# Side chain by side chain: a minibinder against a GRAM domain protein

A tryptophan on a loop was the most distinctive residue of this binding site, with a broad ring for nonpolar contact and a ring NH able to donate a hydrogen bond. It belonged to a GRAM domain-containing protein from Curtobacterium, the target of a 76-residue minibinder. All structures and outcomes here were predicted by a model, and none was measured experimentally.

The target sequence, possibly one domain of the full protein: MGLGDAETVLARKNANFVIDEAAADAGLVRSIAAPGRFGMRRHEAAGGRLTLTPAVLWFRAHPFNVVRPTFGIPLDSIAELHDTSRNVSRQMQVVLQDGQRLTFVIWGVRAFIERIDQARAAL

The starting binder: MKKKNLTIDEAMELLEKNGPEIEELIFKHKDVTAIIEYAGIDEGELIFEVILKNGDDASEVYMDLDDLKEMAEELK

Predicted structure:
Amino acid sequence: MGLGDAETVLARKNANFVIDEAAADAGLVRSIAAPGRFGMRRHEAAGGRLTLTPAVLWFRAHPFNVVRPTFGIPLDSIAELHDTSRNVSRQMQVVLQDGQRLTFVIWGVRAFIERIDQARAAL
Amino acid sequence: MKKKNLTIDEAMELLEKNGPEIEELIFKHKDVTAIIEYAGIDEGELIFEVILKNGDDASEVYMDLDDLKEMAEELK
Repeated sequence: MGLGDAETVLARKNANFVIDEAAADAGLVRSIAAPGRFGMRRHEAAGGRLTLTPAVLWFRAHPFNVVRPTFGIPLDSIAELHDTSRNVSRQMQVVLQDGQRLTFVIWGVRAFIERIDQARAAL
Repeated sequence: MKKKNLTIDEAMELLEKNGPEIEELIFKHKDVTAIIEYAGIDEGELIFEVILKNGDDASEVYMDLDDLKEMAEELK
């Protein structure tokens, strides 16, 4: 087990993470505590970067954002990946083994899902 | 800098040459309007906030220059 294997970057993609009840229930964000101070809406999104490694899909919000969630999704915790895009609204939905759903707004959804599925198959 | 009524190629040139100075850059191609604003730097990459509109549909996503080039090619 090499130190660099789990940290090898297979793909990287800028994305907006949709902050909703599912994200809060999964413990990925704490934004619910102070949503109204900046005129924030119920379904906020945090812009950031998805980084795919052989074992984890990492999300890290860009440093210039006010709300900056950072978390990892173990690839073996993913049950399904869905392209839920509609028109100019390009979205990837990640369905976890426990049934929770995380939504990312990204450009190039199908290609990125394909990269994630390739990494999952190599587990 | 604020610019509108650009072609896709004009917009991409400004993003590459003047990225950090972009306050509002608007181009239209077919039924899609793109509104682009410089957002900041992440790991040495310029990041832009991009709003895409087509009729009643809209989306907002952050893009680096490579994402923007991919989007421009898909729109053409």

The binder met the target mainly through strands 3, 4 and 5 and helix 2. The site ran from that tryptophan, Trp107, and nearby Val88, across a strand carrying Asn14 and Asn16, to a loop bearing His62, Pro63 and Phe64, flanked by Arg49 and Arg60. A script chose the replacements, and each mutant was compared with the parent sequence, meaning the best design up to that point.

## 1. Ile47 to Lys

Ile47, on binder strand 4, rested against the target's His62 and Phe64. Replacing it with lysine gave a poorer predicted binder, and the parent sequence was kept.

Lysine still reached both rings and added a hydrogen bond to target Asn14. That bond probably could not repay the cost of placing a charge in a partly sheltered, nonpolar spot.

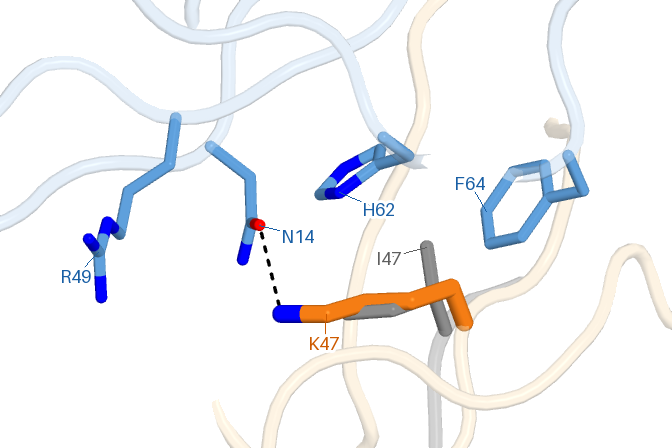
Ile47 to Lys, with the old side chain in gray, the new one in orange, and target Asn14, Arg49, His62 and Phe64 in blue. In every panel, a dashed line is a polar contact in that particular model; the text goes by what most predictions agree on, which may be fewer bonds.

## 2. Ile41 to Tyr

On binder strand 3, Ile41 only grazed the target's Pro63 and Phe64. With tyrosine there, the modelled interface was essentially unchanged, so isoleucine stayed.

The larger ring made the same marginal contact, suggesting that extra bulk here had little access to the target.

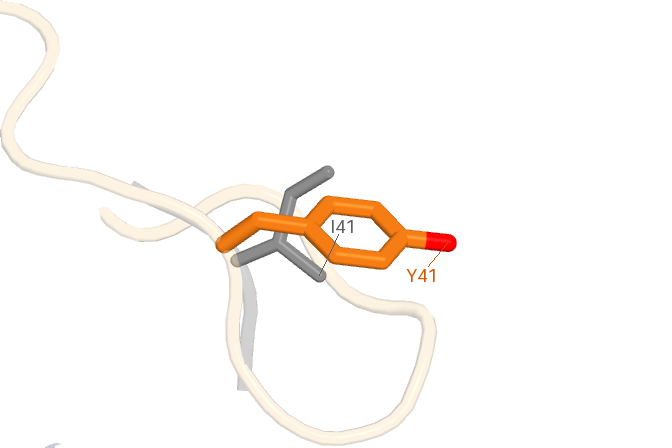
Ile41 to Tyr, with no target residue near enough to be drawn.

## 3. Ala39 to Met and Asn54 to Arg

Ala39 on binder strand 3 lay against target Phe64, while Asn54 on strand 4 hydrogen-bonded to target Asn87 and touched Val88. Changing them to methionine and arginine was expected neither to help nor to hurt, and neither was retained.

Both new residues preserved the old contacts. Arg54 added a hydrogen bond from its backbone to Asn87, and binder Asp57 engaged Val88, but these additions brought no evident advantage.

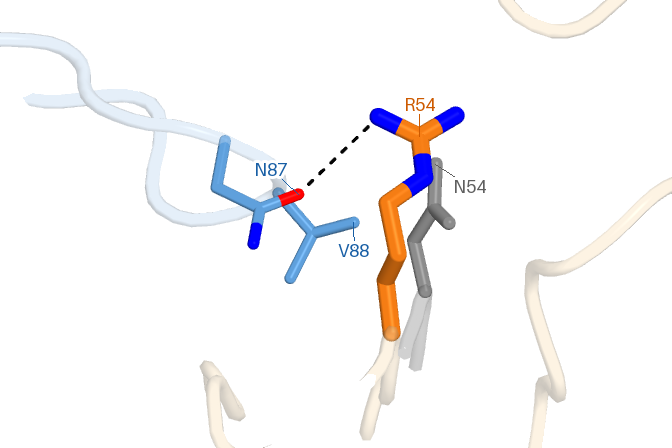
Asn54 to Arg beside target Asn87 and Val88.

## 4. Ile47 to Val

Valine shortened binder Ile47, the neighbour of target His62 and Phe64, by one carbon. The mutant was a comparable predicted binder and did not displace the parent sequence.

Both contacts survived. Valine is nonpolar and branched at the beta carbon, like isoleucine, and that strand-friendly shape may have mattered more than length.

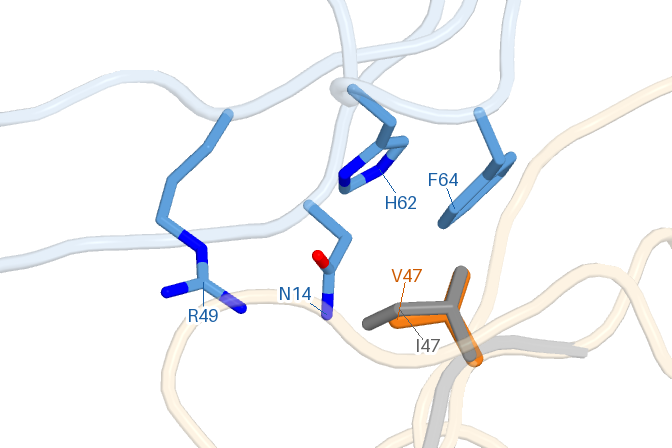
Ile47 to Val among target Asn14, Arg49, His62 and Phe64.

## 5. Ile41 to Ser

Binder Ile41, at the fringe of the target's Pro63 and Phe64, became a small, polar serine. The modelled interface held level, and the parent sequence stood.

Serine also just skimmed the loop. With three such different side chains faring alike, this position seemed to contribute little.

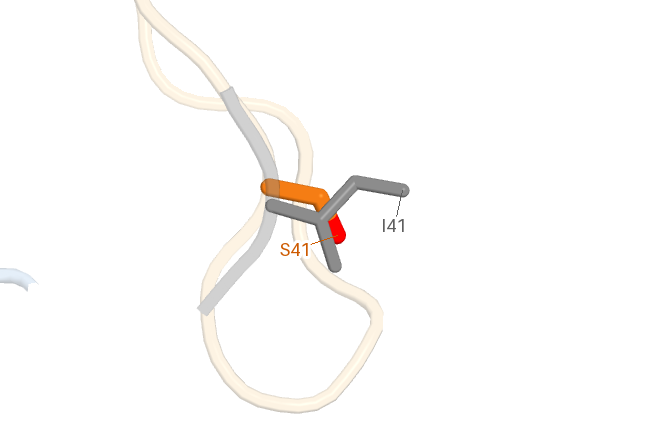
Ile41 to Ser, with no target residue within drawing distance.

## 6. Leu52 to Met and Asp64 to Phe

Leu52 on binder strand 4 sat against target Val88 and Trp107, and Asp64 in a binder loop hydrogen-bonded to target Asn14. When they became methionine and phenylalanine, the modelled interface deteriorated sharply. Both replacements were dropped.

Met52 kept the leucine's partners, while the new ring leaned on target Asn14 and His62 without the hydrogen bond. Binder Glu60 lost its backbone bond to target Asn16, and binder Ala39 and Asn54 lost their packing against Phe64 and Val88, respectively. A bulky ring in a polar spot may have shifted the binder, though the methionine could share the blame.

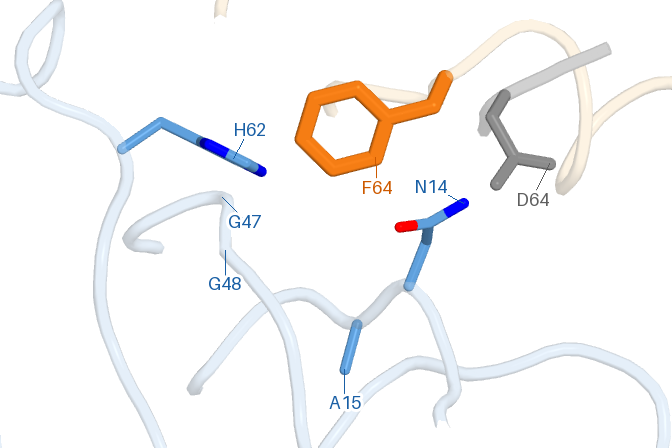
Asp64 to Phe near target Asn14, Ala15, Gly47, Gly48 and His62.

## 7. Asp42 to Leu

Asp42 on binder strand 3 formed a salt bridge with target Arg60, hydrogen-bonded to His62 and touched Pro63. Leucine in its place was expected to hurt and was not adopted.

It stayed against His62 and Pro63 but could make neither polar interaction. Binder Ile47 also slipped off His62, and helix 2 lost some contact with Trp107. Leucine apparently offered too little in exchange for the aspartate's bonds.

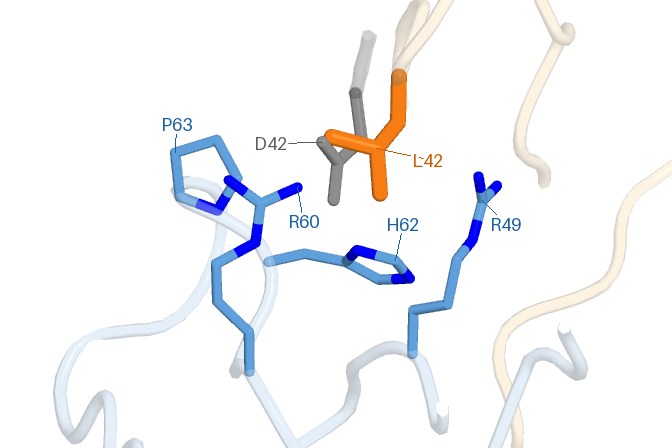
Asp42 to Leu facing target Arg49, Arg60, His62 and Pro63.

## 8. Ala39 to Val

Binder Ala39, whose methyl group met target Phe64, was enlarged to valine. Predicted binding was much the same, so alanine remained.

Valine touched the same ring and found no other partner, which may explain why its added bulk made no difference.

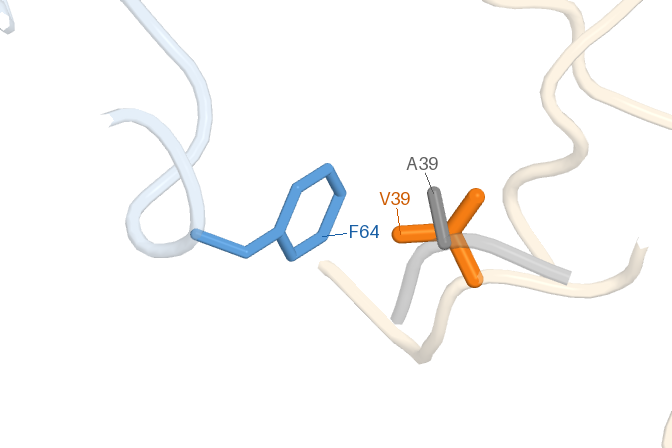
Ala39 to Val next to target Phe64.

## 9. Gly40 to Val and Asp42 to Trp

On binder strand 3, valine replaced Gly40, which scarcely reached target Phe64, and tryptophan replaced Asp42, the partner of Arg60, His62 and Pro63. This was a poorer predicted binder, and the parent sequence carried on.

Val40 now met Phe64, and Trp42 spread over target Arg49, Arg60, His62 and Pro63 without the aspartate's polar bonds. Elsewhere, binder Ala58 reached target Met40, but Ala39 left Phe64 and Ser59 let go of Val88 and Ser89. The added bulk may have been accommodated at the expense of the fit elsewhere.

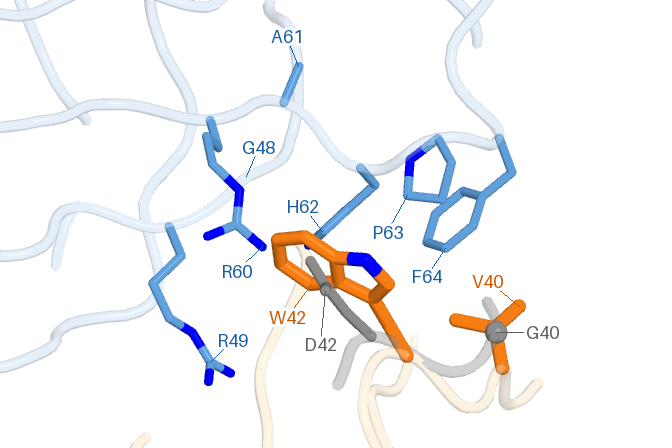
Asp42 to Trp and Gly40 to Val, with target residues including Arg49, Arg60, His62, Pro63 and Phe64.

## 10. Glu43 to Asp and Glu60 to Gln

Glu43 in a binder loop formed salt bridges with target Arg49 and Arg60, and Glu60 on strand 5 bonded through its backbone to target Asn16. Substituting aspartate and glutamine left the modelled interface about where it was. Neither went forward.

The shorter Asp43 held only Arg49, suggesting that the bridge from this position to Arg60 was dispensable. Gln60 kept the backbone bond, which needs no particular side-chain charge.

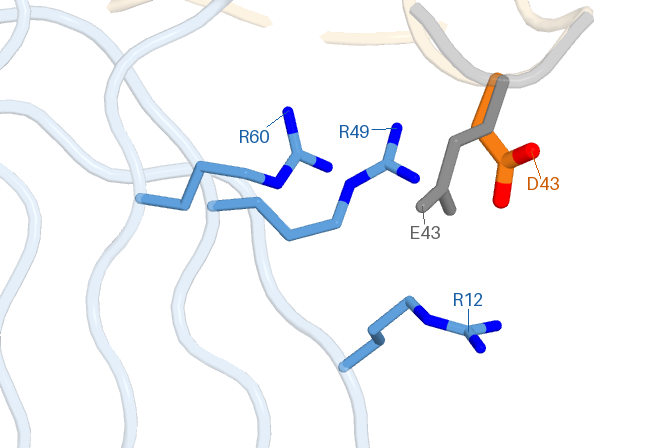
Glu43 to Asp near target Arg12, Arg49 and Arg60.

## 11. Asp42 to Asn and Val61 to Ala

Binder Asp42, paired with target Arg60, became neutral asparagine, while Val61 on strand 5, resting on target Val105, was trimmed to alanine. Together the replacements were expected to hurt, and both were discarded.

Asn42 kept the His62 hydrogen bond and the Pro63 contact but lost the salt bridge. Ala61 only brushed Asn16 and Val105. The missing charge, the missing nonpolar surface or both could have been responsible.

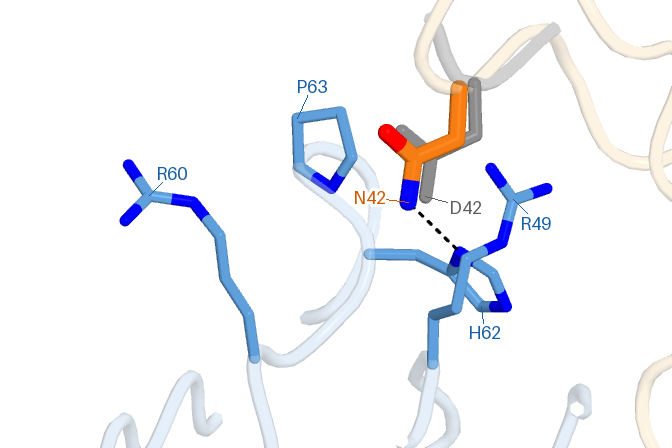
Asp42 to Asn beside target Arg49, Arg60, His62 and Pro63.

## 12. Ala39 to Thr

Threonine brought a hydroxyl group to the place where binder Ala39 touched target Phe64. The mutant was neither a better nor a poorer predicted binder, and the parent sequence was retained.

Thr39 maintained the contact, so this position appeared tolerant. Binder Glu70 and Glu74 each gave up an interaction with target Trp107, at no apparent cost.

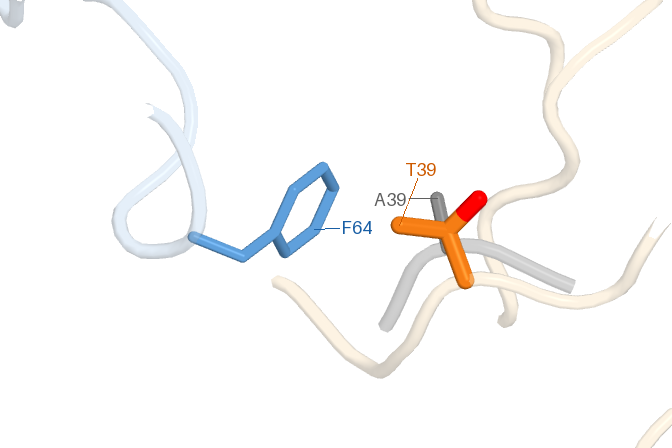
Ala39 to Thr alongside target Phe64.

## 13. Asp42 to Phe and Glu74 to Asp

Phenylalanine replaced binder Asp42, with its bonds to target Arg60 and His62. On helix 2, aspartate replaced Glu74, which formed a salt bridge with target Arg90 and a hydrogen bond with Trp107. The modelled interface improved, and this mutant became the parent sequence.

Phe42 lay against Arg60, His62, Pro63 and Phe64, while Asp74 kept only the salt bridge. Binder Val61 gained contact with Trp107, and binder Tyr62 and Asp64 made new contacts with Asn14, although Ser59 and Glu60 lost their links to the target.

A flat phenyl ring can pair well with histidine, proline and arginine, and perhaps fitted this patch better than leucine or the larger tryptophan. Neither replacement was tested alone, however, so the credit belonged to the pair.

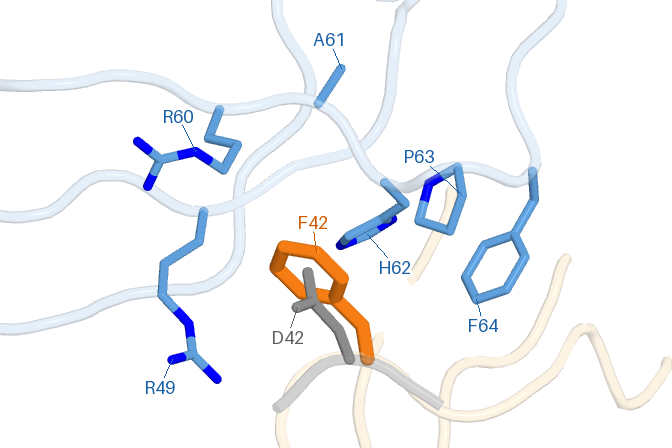
Asp42 to Phe with target Arg49, Arg60, Ala61, His62, Pro63 and Phe64.

## 14. Val61 to Tyr

In the new parent sequence, Val61 on binder strand 5 touched target Asn16, Val105 and Trp107. Tyrosine there made a better predicted binder and was carried forward with Phe42 and Asp74.

Tyr61 nestled against target Arg90, Val105, Ile106 and Trp107 and hydrogen-bonded to the backbone of Val88 and Arg90. Its neighbours adjusted: binder Glu60 regained its backbone bond to Asn16 and Ser59 returned to Ser89, while Tyr62 lost its backbone bonds to Asn14 and Asn16. The likely advantage was a ring that filled space beyond valine's reach, tipped by a hydroxyl that could satisfy the target's backbone.

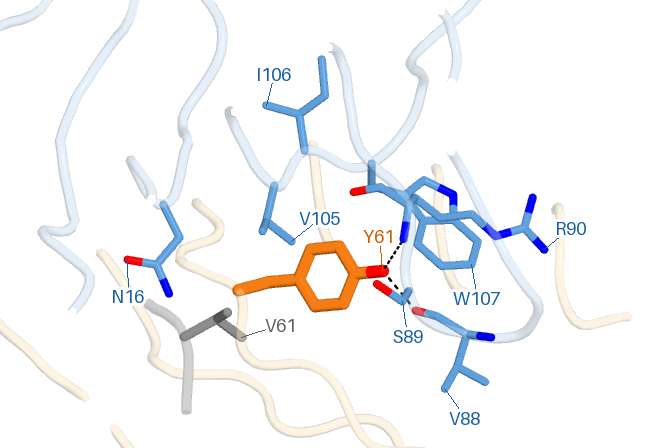
Val61 to Tyr among target Asn16, Val88, Ser89, Arg90, Val105, Ile106 and Trp107.

## 15. Gly40 to Lys and Tyr62 to Phe

Binder Gly40, hardly in contact with target Phe64, became lysine. Tyr62 on strand 5, which lay against target Asn16, Gly47, His62 and Phe64, became phenylalanine. The modelled interface deteriorated, and the pair was set aside.

Lys40 reached Phe64, but the binder residues at 39, 47 and 62 all lost touch with it. Disturbed packing around that target ring was a plausible cause, whether it came from the added lysine or the missing hydroxyl.

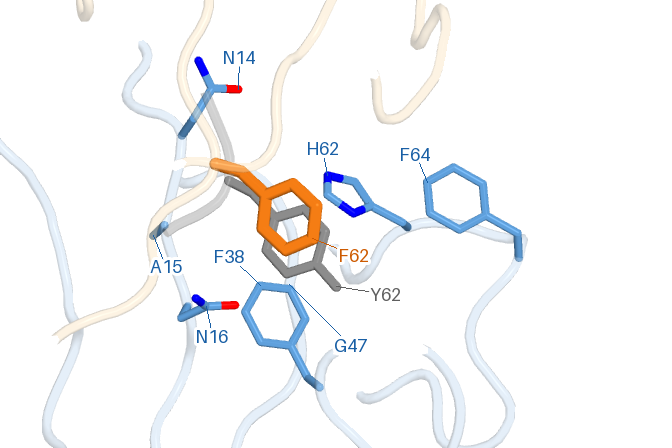
Tyr62 to Phe, with target residues including Asn16, Gly47, His62 and Phe64.

## 16. Ile51 to Gln

Ile51 on binder strand 4 had no consistent contact with the target. Exchanging it for glutamine had no clear effect on predicted binding, and isoleucine was kept.

Glutamine found no lasting partner either, as might be expected of a position outside the interface.

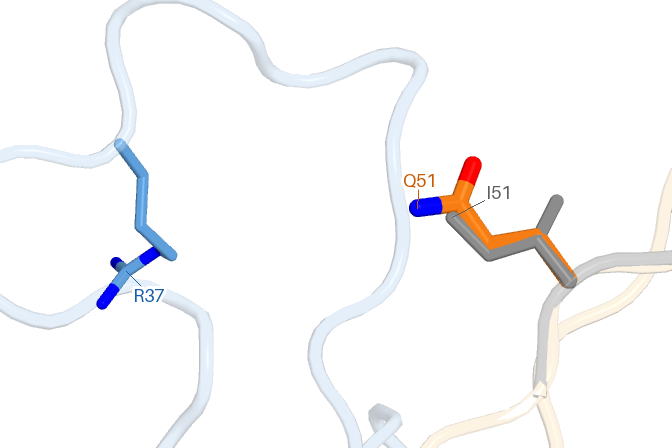
Ile51 to Gln, shown with target Arg37.

## 17. Asn54 to Leu and Ser59 to Leu

Leucines replaced binder Asn54 on strand 4, which by now touched only target Val88, and Ser59 on strand 5, which touched Ser89. The result was a poorer predicted binder, leaving the parent sequence in place.

Leu54 shifted to Asn87, and Leu59 made only glancing contact with target His43, Val88 and Ser89. Despite some new packing elsewhere, the hydrogen bonds from binder Asp57 to Asn87 and from Glu60 to Asn16 disappeared. This largely polar edge of the target probably had little use for a pair of greasy side chains.

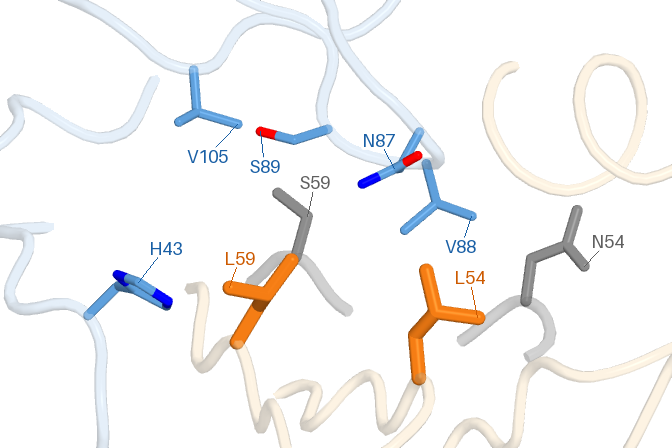
Ser59 to Leu and Asn54 to Leu near target His43, Asn87, Val88, Ser89 and Val105.

## 18. Ile47 to Leu

Binder Ile47, still against target His62 and Phe64, was swapped for its isomer leucine. The replacement was expected to hurt and was not kept.

Leu47 held His62 but lost Phe64. Binder Ala39 also parted from Phe64, as did Tyr62 from Asn16. Since valine had been tolerated in the earlier parent sequence, the position of the branch seemed more important than side-chain volume.

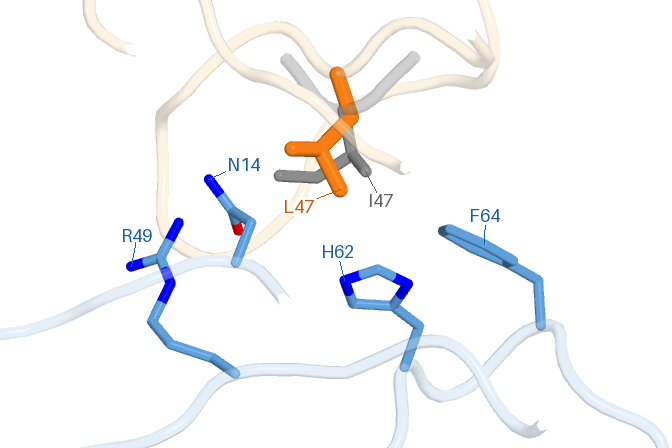
Ile47 to Leu with target Asn14, Arg49, His62 and Phe64.

## What this target wants from a binder

Mutant 14 was the best design of the series and a far better predicted binder than the start. It carried Asp42 to Phe, Val61 to Tyr and Glu74 to Asp.

Its sequence: MKKKNLTIDEAMELLEKNGPEIEELIFKHKDVTAIIEYAGIFEGELIFEVILKNGDDASEYYMDLDDLKEMAEDLK

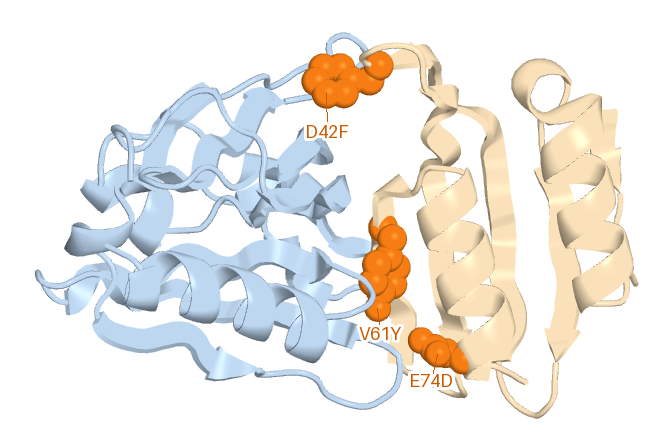
The whole final complex, with the target in pale blue, the binder in pale orange and the side chains that differ from the start as orange spheres.

The predictions favored aromatic side chains on both sides of the site. The clearest case was tyrosine at binder position 61, lying against target Val105 and Trp107 while bonding to the backbone of Val88 and Arg90. Phenylalanine at 42, over target His62 and Pro63, was favored together with aspartate at 74. In the final model, Asp74 hydrogen-bonded to Trp107, which was also flanked by binder Leu52, Met63, Glu70 and Met71.

Against target His62 and Phe64, the preferred designs had a beta-branched nonpolar residue at binder position 47 and retained Tyr62. They also kept polar partners for polar target residues: binder Glu43 for Arg49, Asp57 for Asn87, Asp64 for Asn14, and Asp67 and Glu70 for Lys13, though none of these was tested alone. Binder positions 39, 41 and 51 tolerated every replacement tried.

The predictions argued against lysine or leucine at 47 and leucine at 42. With less certainty, because the replacements came in pairs, they also disfavored tryptophan or asparagine at 42, alanine at 61, phenylalanine at 62, a larger residue at 40, and nonpolar bulk at the polar positions 54, 59 and 64.